# Designing a minibinder for a JAB domain protein

How does a small helical protein grip a surface that is partly oily and partly charged? This site on a JAB domain-containing protein from Anaeromyxobacter spreads leucines, prolines and aromatic rings across helices and loops, with charged groups among them. A binder must cover nonpolar surface without leaving polar groups buried and unpaired.

Target sequence: MSVELSYGAPLLARISALCEADPEREVCGFVVRRRGLLEVEPIPNAADRYHAHDPLGFPRTSRDGYLMDPRAHLQLLQALDAEGGEVVAVWHSHVEVGASFSAKDRADALADGVPLLPGAEYLVFGVRGGKVTEARRFRFHGGDFVESPLA

Starting binder, 75 residues: MDLSPLQRFILVKINRLSKANLSYEKIFKEIKKLFDKKGGKKKYSDEEIKEILEKIEEASKDYKPLSDYIKKLIK

The predicted pose of the binder on its target:
């Protein structure tokens, strides 16, 4: 019998607060396990910078997409490797469009049908009118991402 | 030394791809797709991609598992 991961109300409230602090733009980050504890690691959303540099290659802005800042992203992965930590989940917000797991979210999570972060889950926080109004949890199972209770 | 924004994006993608259960051939094809989608109007040959990957490999020397992986990818 497997035990489902529980994120706990304080951790989910932390992510919600981050989403609400920047409610007109998508925010993103990880939930990581470090030294036996789950921690929220926000990562700057570089979508606006990449869009400004190359709008054809990176057509979305932070209003409707996210791109984790590559330097902060790689620095976190290096630190986790050094400590034996792990990525437990990827989280991001949606602005005024609900917390569905979109075709783009799926495409970003997979390469040739294989999860880029095996075992990691995806949490989507829907922000409407400056408040988180829903949060949904998705995990890879049976060849696709399926929703499970956030608890 | 300094990578372009596209090259930094690709470096992070290579790190993620290296941990997926994919062959080097499939990973190179995924990288080529990224150059095709994100590289503007230019079409990159396999040799041009390998030259850029050599620059990315040099820039990743401080993170040896990734730099070692890139060396194998471009053989």

All structures and outcomes here are computed rather than measured, with each substitution's effect inferred from a predicted complex. Each variant is compared with the reference, the best design so far, which is initially the starting binder.

## Lysine in place of Asn15

Q: What does a longer, positive side chain do in the binder's first helix?

A: This variant is predicted to bind far more weakly. Asn15 rests against the target's Leu74, whereas the lysine variant cannot be placed reliably, so its contacts offer no explanation.

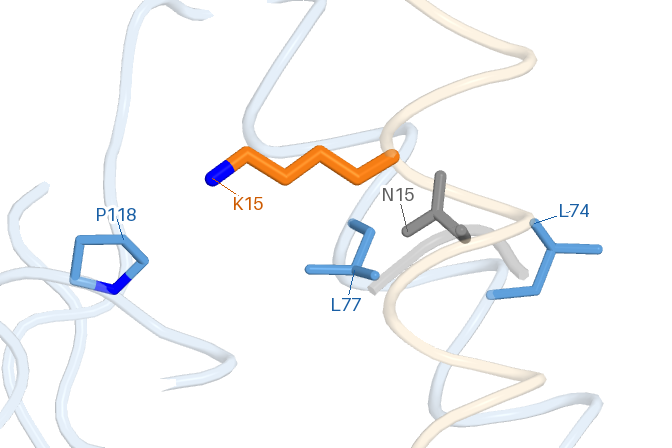
Lysine (orange) in place of Asn15 (gray), with the target's Leu74, Leu77 and Pro118 in blue. The close-ups each come from a single predicted structure, whose polar contacts are dashed; the text goes by what most predictions agree on, which may be fewer bonds.

## Glutamate in place of Gln7

Q: Does a negative charge earlier in that helix matter?

A: Predicted binding is essentially unchanged. Neither side chain keeps a steady contact with the target, and the starting binder remains the reference.

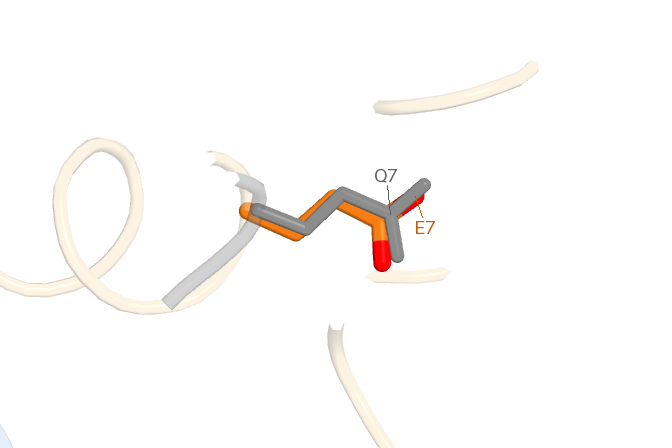
Glutamate in place of Gln7, with no target residue near enough to draw.

## Valine in place of Leu17, histidine in place of Lys37

Q: What follows from changing the first and second helices together?

A: Predicted binding is greatly reduced, and no dependable arrangement emerges. Leu17 lies against the target's Leu116, while Lys37 only grazes its Gly57. The shorter valine may lose nonpolar contact, but neither substitution is tested alone.

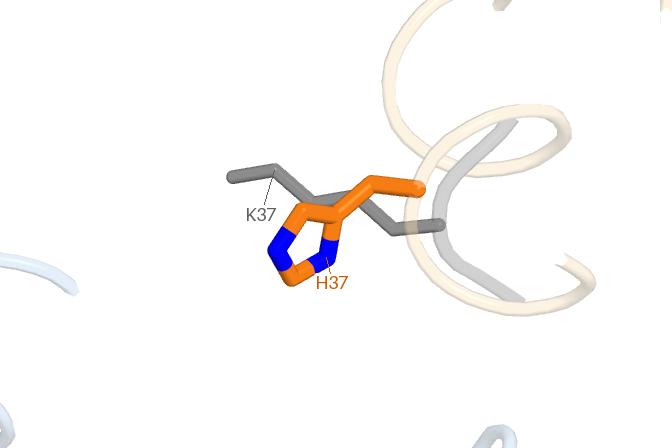
Histidine in place of Lys37, overlaid on the reference pose, with no target residue near enough to draw.

## Glutamate in place of Gln7, isoleucine in place of Ala20

Q: What if the glutamate comes with a larger nonpolar loop residue?

A: The pair is predicted to bind far more tightly and becomes the reference. Ala20 merely brushes the target's Val114 and Pro115, while isoleucine nestles against Val114, Leu116 and Pro118. The binder's Leu22 also gains contact with the target's Ala111 and Asp112, and binder Lys41 with target Leu56. Since Glu7 is neutral alone and still has no steady partner, isoleucine probably supplies the gain.

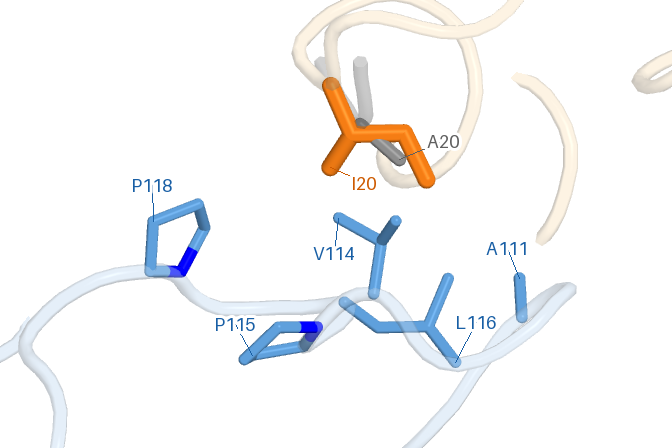
Isoleucine in place of Ala20, with the target's Val114, Pro115, Leu116 and Pro118.

## Proline in place of Tyr63

Q: How does a later binder loop respond to proline?

A: The substitution is predicted to diminish binding sharply, leaving the binder's placement uncertain. Tyr63 leans on the target's Gln78 and hydrogen-bonds to its Asp81. Proline lacks that reach and hydroxyl, and also restricts the backbone, any of which could contribute.

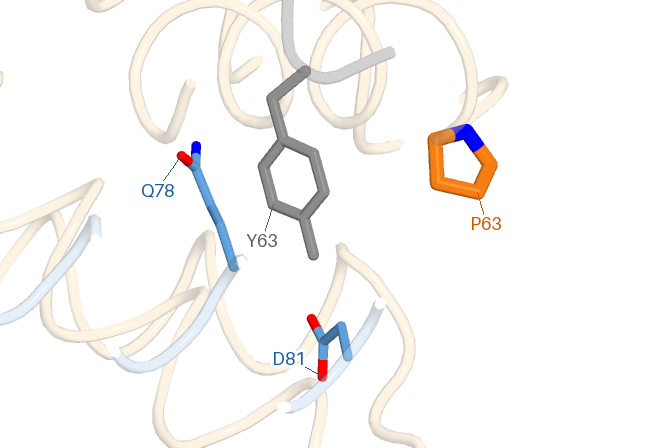
Proline in place of Tyr63, overlaid on the reference pose, with the target's Gln78 and Asp81.

## Lysine in place of Ser4, leucine in place of Asn15

Q: What about a charge near the binder's start and a nonpolar position 15?

A: This variant is predicted to bind much worse and has no reliable placement. Ser4 has no steady target partner, and Asn15 touches the target's Leu74. Leucine might seem suited to that neighbour, so the contacts do not explain the loss.

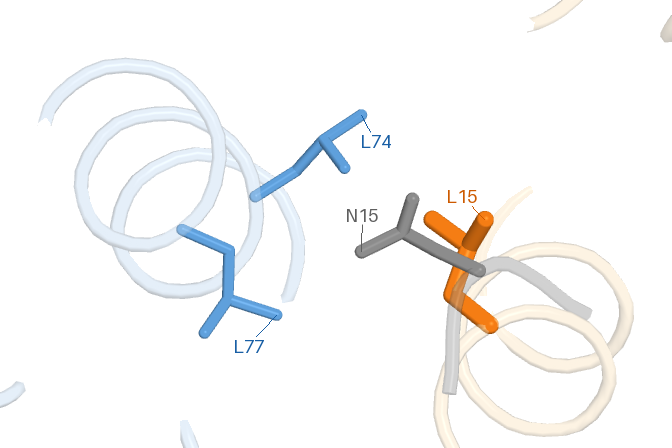
Leucine in place of Asn15, overlaid on the reference pose, with the target's Leu74 and Leu77.

## Lysine in place of Asn15, alongside Glu7 and Ile20

Q: How does this lysine fare in the current reference?

A: Predicted binding is improved, and Lys15 is carried forward. It keeps contact with the target's Leu74, reaches Leu77 and forms a salt bridge with Asp81. A hydrocarbon stem with a charged tip suits leucines beside an acid. Given its opposite effect in the starting binder, the benefit may depend on Ile20 anchoring the interface.

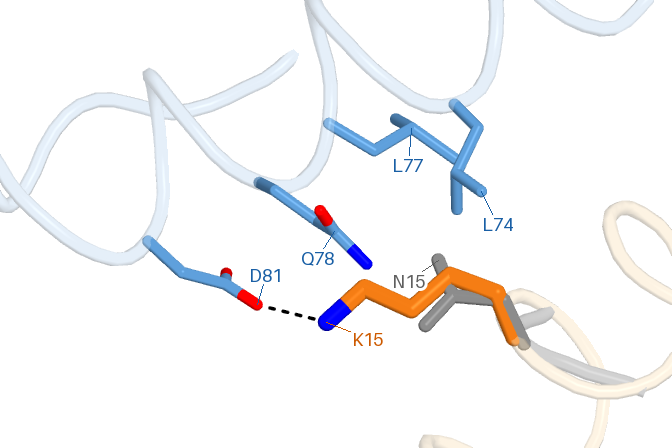
Lysine in place of Asn15, with the target's Leu74, Leu77, Gln78 and Asp81.

## Phenylalanine in place of Arg16, tyrosine in place of Glu30

Q: What happens when aromatic rings replace two charges?

A: The variant is predicted to bind more weakly. Phe16 keeps arginine's contacts with the target's Leu116 and Leu117 and adds His73 and Leu77. Tyr30 still touches the target's Ala111 but loses Asp112, hydrogen-bonding to the backbone of Leu110 instead of Asp112. Either substitution could be responsible.

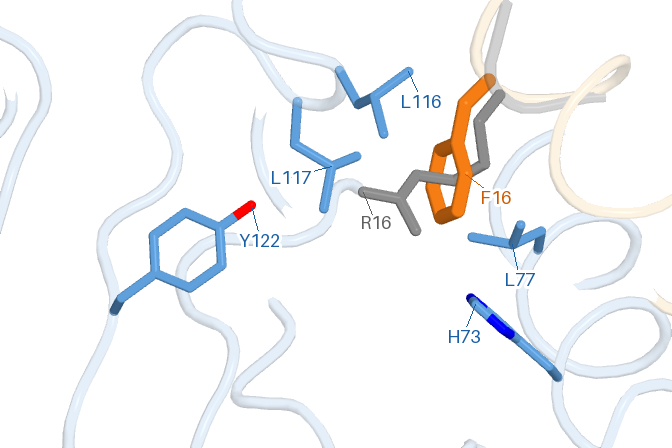
Phenylalanine in place of Arg16, with the target's His73, Leu77, Leu116 and Leu117.

## Glutamate in place of Arg16, phenylalanine in place of Tyr69

Q: What if position 16 reverses charge while the fourth helix loses a hydroxyl?

A: Together these are predicted to boost binding, and both join the reference. Glu16 trades arginine's contacts with the target's Leu116 and Leu117 for a hydrogen bond to His73. Neither ring at binder position 69 steadily touches the target, so that bond is a plausible cause, though its effect is not isolated.

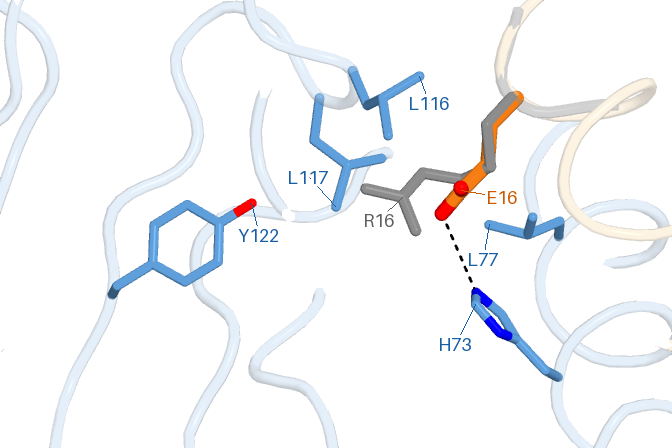
Glutamate in place of Arg16, with the target's His73, Leu77, Leu116 and Leu117.

## Tyrosines in place of Arg8 and Lys38

Q: How do tyrosines compare with these positive side chains?

A: Predicted binding is about the same, so the reference stays. Tyr8 keeps contact with the target's Pro70 and Arg71, and Tyr38 with its Phe58. Removing the like charge near Arg71 brings no clear net gain, even with new contacts elsewhere, including a salt bridge from binder Lys37 to target Asp108.

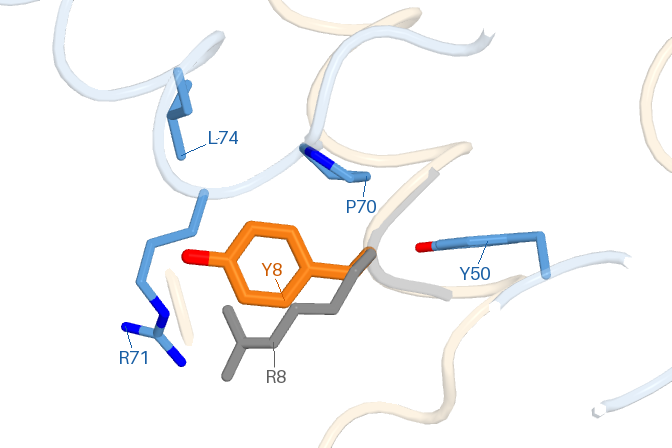
Tyrosine in place of Arg8, with the target's Tyr50, Pro70, Arg71 and Leu74.

## Serine in place of Phe9, aspartate in place of Tyr63

Q: What do small polar residues do at two aromatic positions?

A: They are predicted to diminish binding greatly, with no trustworthy complex. The variant gives up Phe9's ring against the target's Phe58 and Leu67, and Tyr63's hold on the target's Gln78 and Asp81. Aspartate might also repel Asp81.

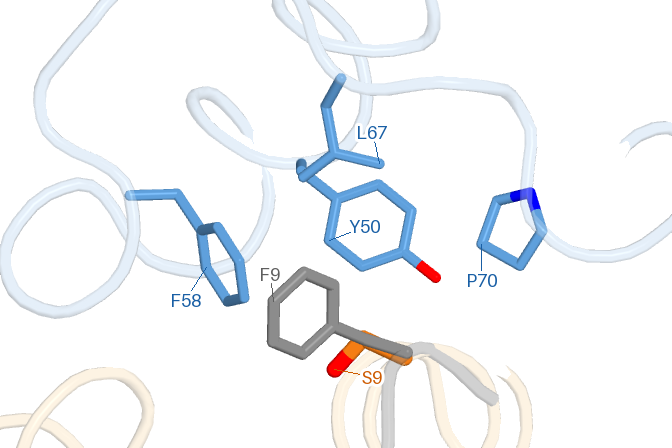
Serine in place of Phe9, overlaid on the reference pose, with the target's Tyr50, Phe58, Leu67 and Pro70.

## Glutamate in place of Ile20, phenylalanine in place of Leu22

Q: How does this binder loop take an acid and a ring?

A: The variant is predicted to bind far worse, and its position is uncertain. Glutamate probably suits the target's nonpolar Val114, Leu116 and Pro118 less well than isoleucine does. Phenylalanine may also crowd the target's Ala111 and Asp112, where Leu22 sits.

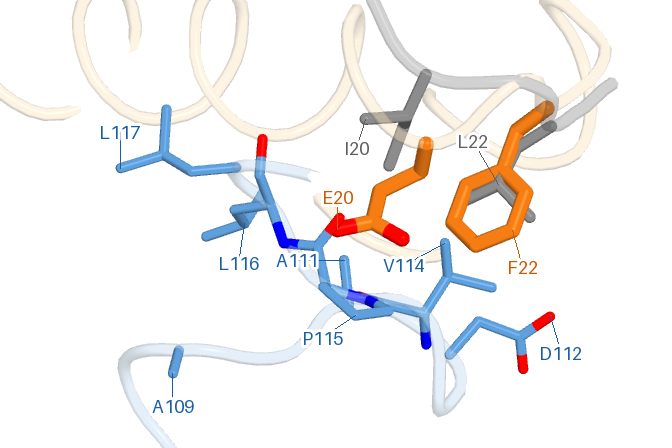
Glutamate in place of Ile20 and phenylalanine in place of Leu22, overlaid on the reference pose, with the target's Ala111, Asp112, Val114 and Leu116.

## Arginine in place of Lys38

Q: Does the kind of positive group matter here in the second helix?

A: Predicted binding is effectively unchanged, and lysine stays. Arginine retains contact with the target's Phe58 and hydrogen-bonds to its Gly57 backbone, but approaches its positive Lys104. Binder Lys37 gains a salt bridge to target Asp108, while binder Arg8 loses target Pro70. These effects may cancel.

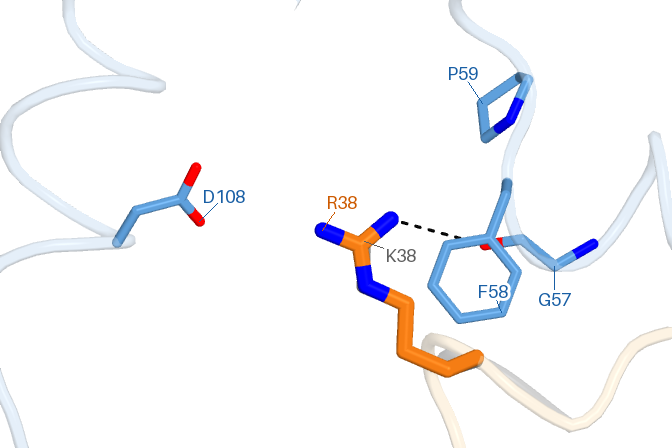
Arginine in place of Lys38, with the target's Gly57, Phe58, Pro59 and Asp108.

## Arginine in place of Phe9

Q: What does a long, charged side chain do at position 9?

A: Predicted binding is severely reduced, with no reliable docking. This single substitution suggests that the target's Phe58 and Leu67 need a nonpolar partner, consistent with the serine-containing variant.

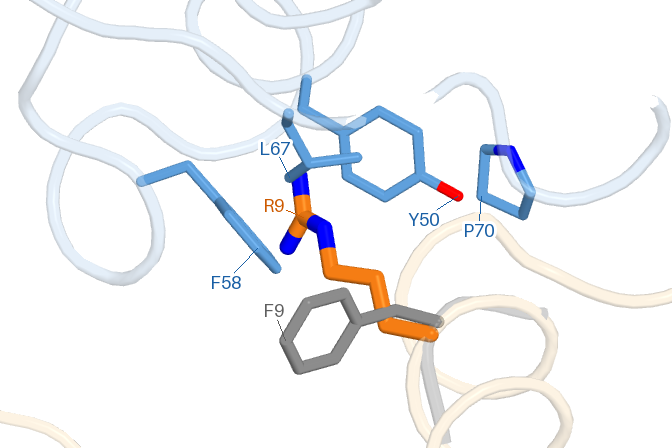
Arginine in place of Phe9, overlaid on the reference pose, with the target's Tyr50, Phe58, Leu67 and Pro70.

## Arginine in place of Lys13, tyrosine in place of Glu16

Q: What do two larger side chains bring to the first helix?

A: The variant is predicted to bind about equally well and is not carried forward. Tyr16 preserves the hydrogen bond to the target's His73 and lies against His73, Leu77, Leu116 and Leu117. Arg13 settles onto the target's Leu116, which lysine only skims, but binder Leu17 loses that contact. Added contacts need not mean tighter predicted binding.

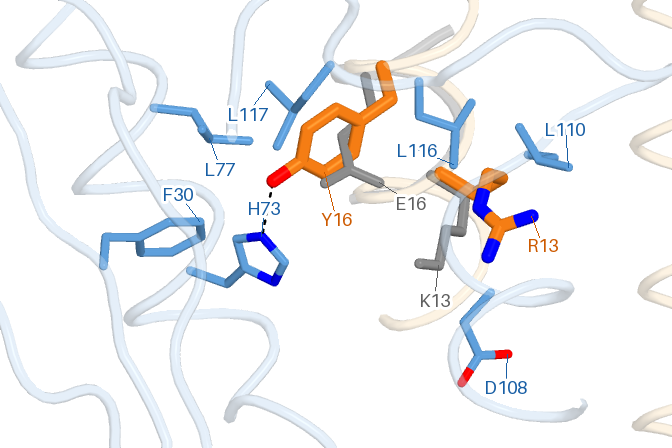
Arginine in place of Lys13 and tyrosine in place of Glu16, with the target's His73, Leu77, Leu116 and Leu117.

## Serine in place of Lys37

Q: What does shortening this second-helix side chain do?

A: Predicted binding holds roughly steady, and the reference stands. Both residues only graze the target's Gly57, suggesting that lysine contributes little here.

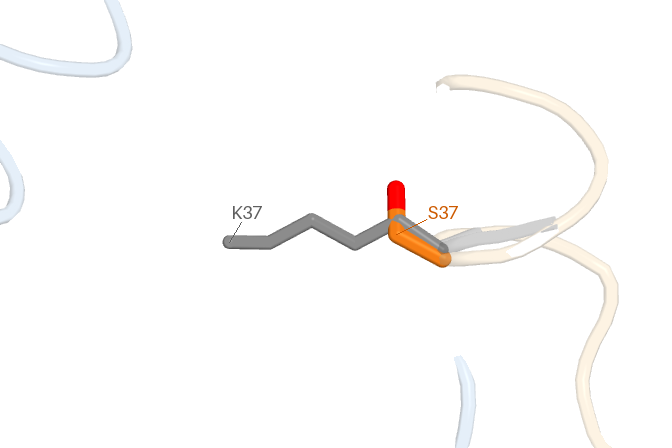
Serine in place of Lys37, with no target residue near enough to draw.

## The final design and what the target wants

The best design carries Glu7, Lys15, Glu16, Ile20 and Phe69. It is predicted to bind far more tightly than the starting binder, with a confidently modelled interface.

Final sequence: MDLSPLERFILVKIKELSKINLSYEKIFKEIKKLFDKKGGKKKYSDEEIKEILEKIEEASKDYKPLSDFIKKLIK

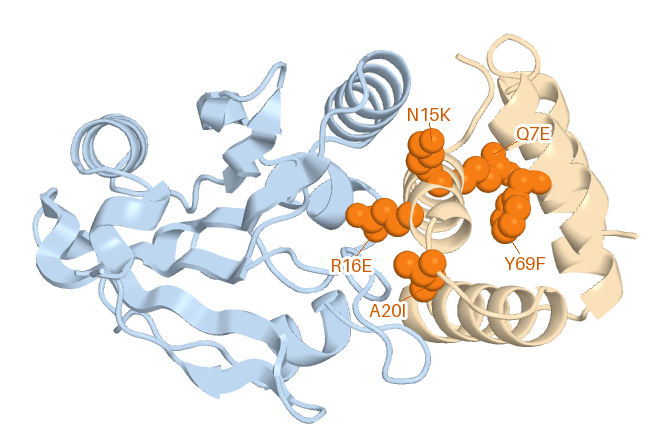
The final complex, with the target pale blue, the binder pale orange and side chains that differ from the start as orange spheres.

The predictions favor nonpolar anchors on the binder: Phe9 against the target's Phe58 and Leu67, and Ile20 against the target's Val114, Leu116 and Pro118. With those present, they favor lysine at binder position 15, reaching across the target's Leu74 and Leu77 to Asp81. Position 16 appears to suit a hydrogen-bond partner for the target's His73, and position 63 a tyrosine reaching its Gln78 and Asp81.

Binder positions 7, 8 and 38 tolerate the alternatives tried. The predictions argue against charged or small polar residues at the nonpolar anchors, against removing Tyr63, and against assuming that a substitution behaves alike in every background.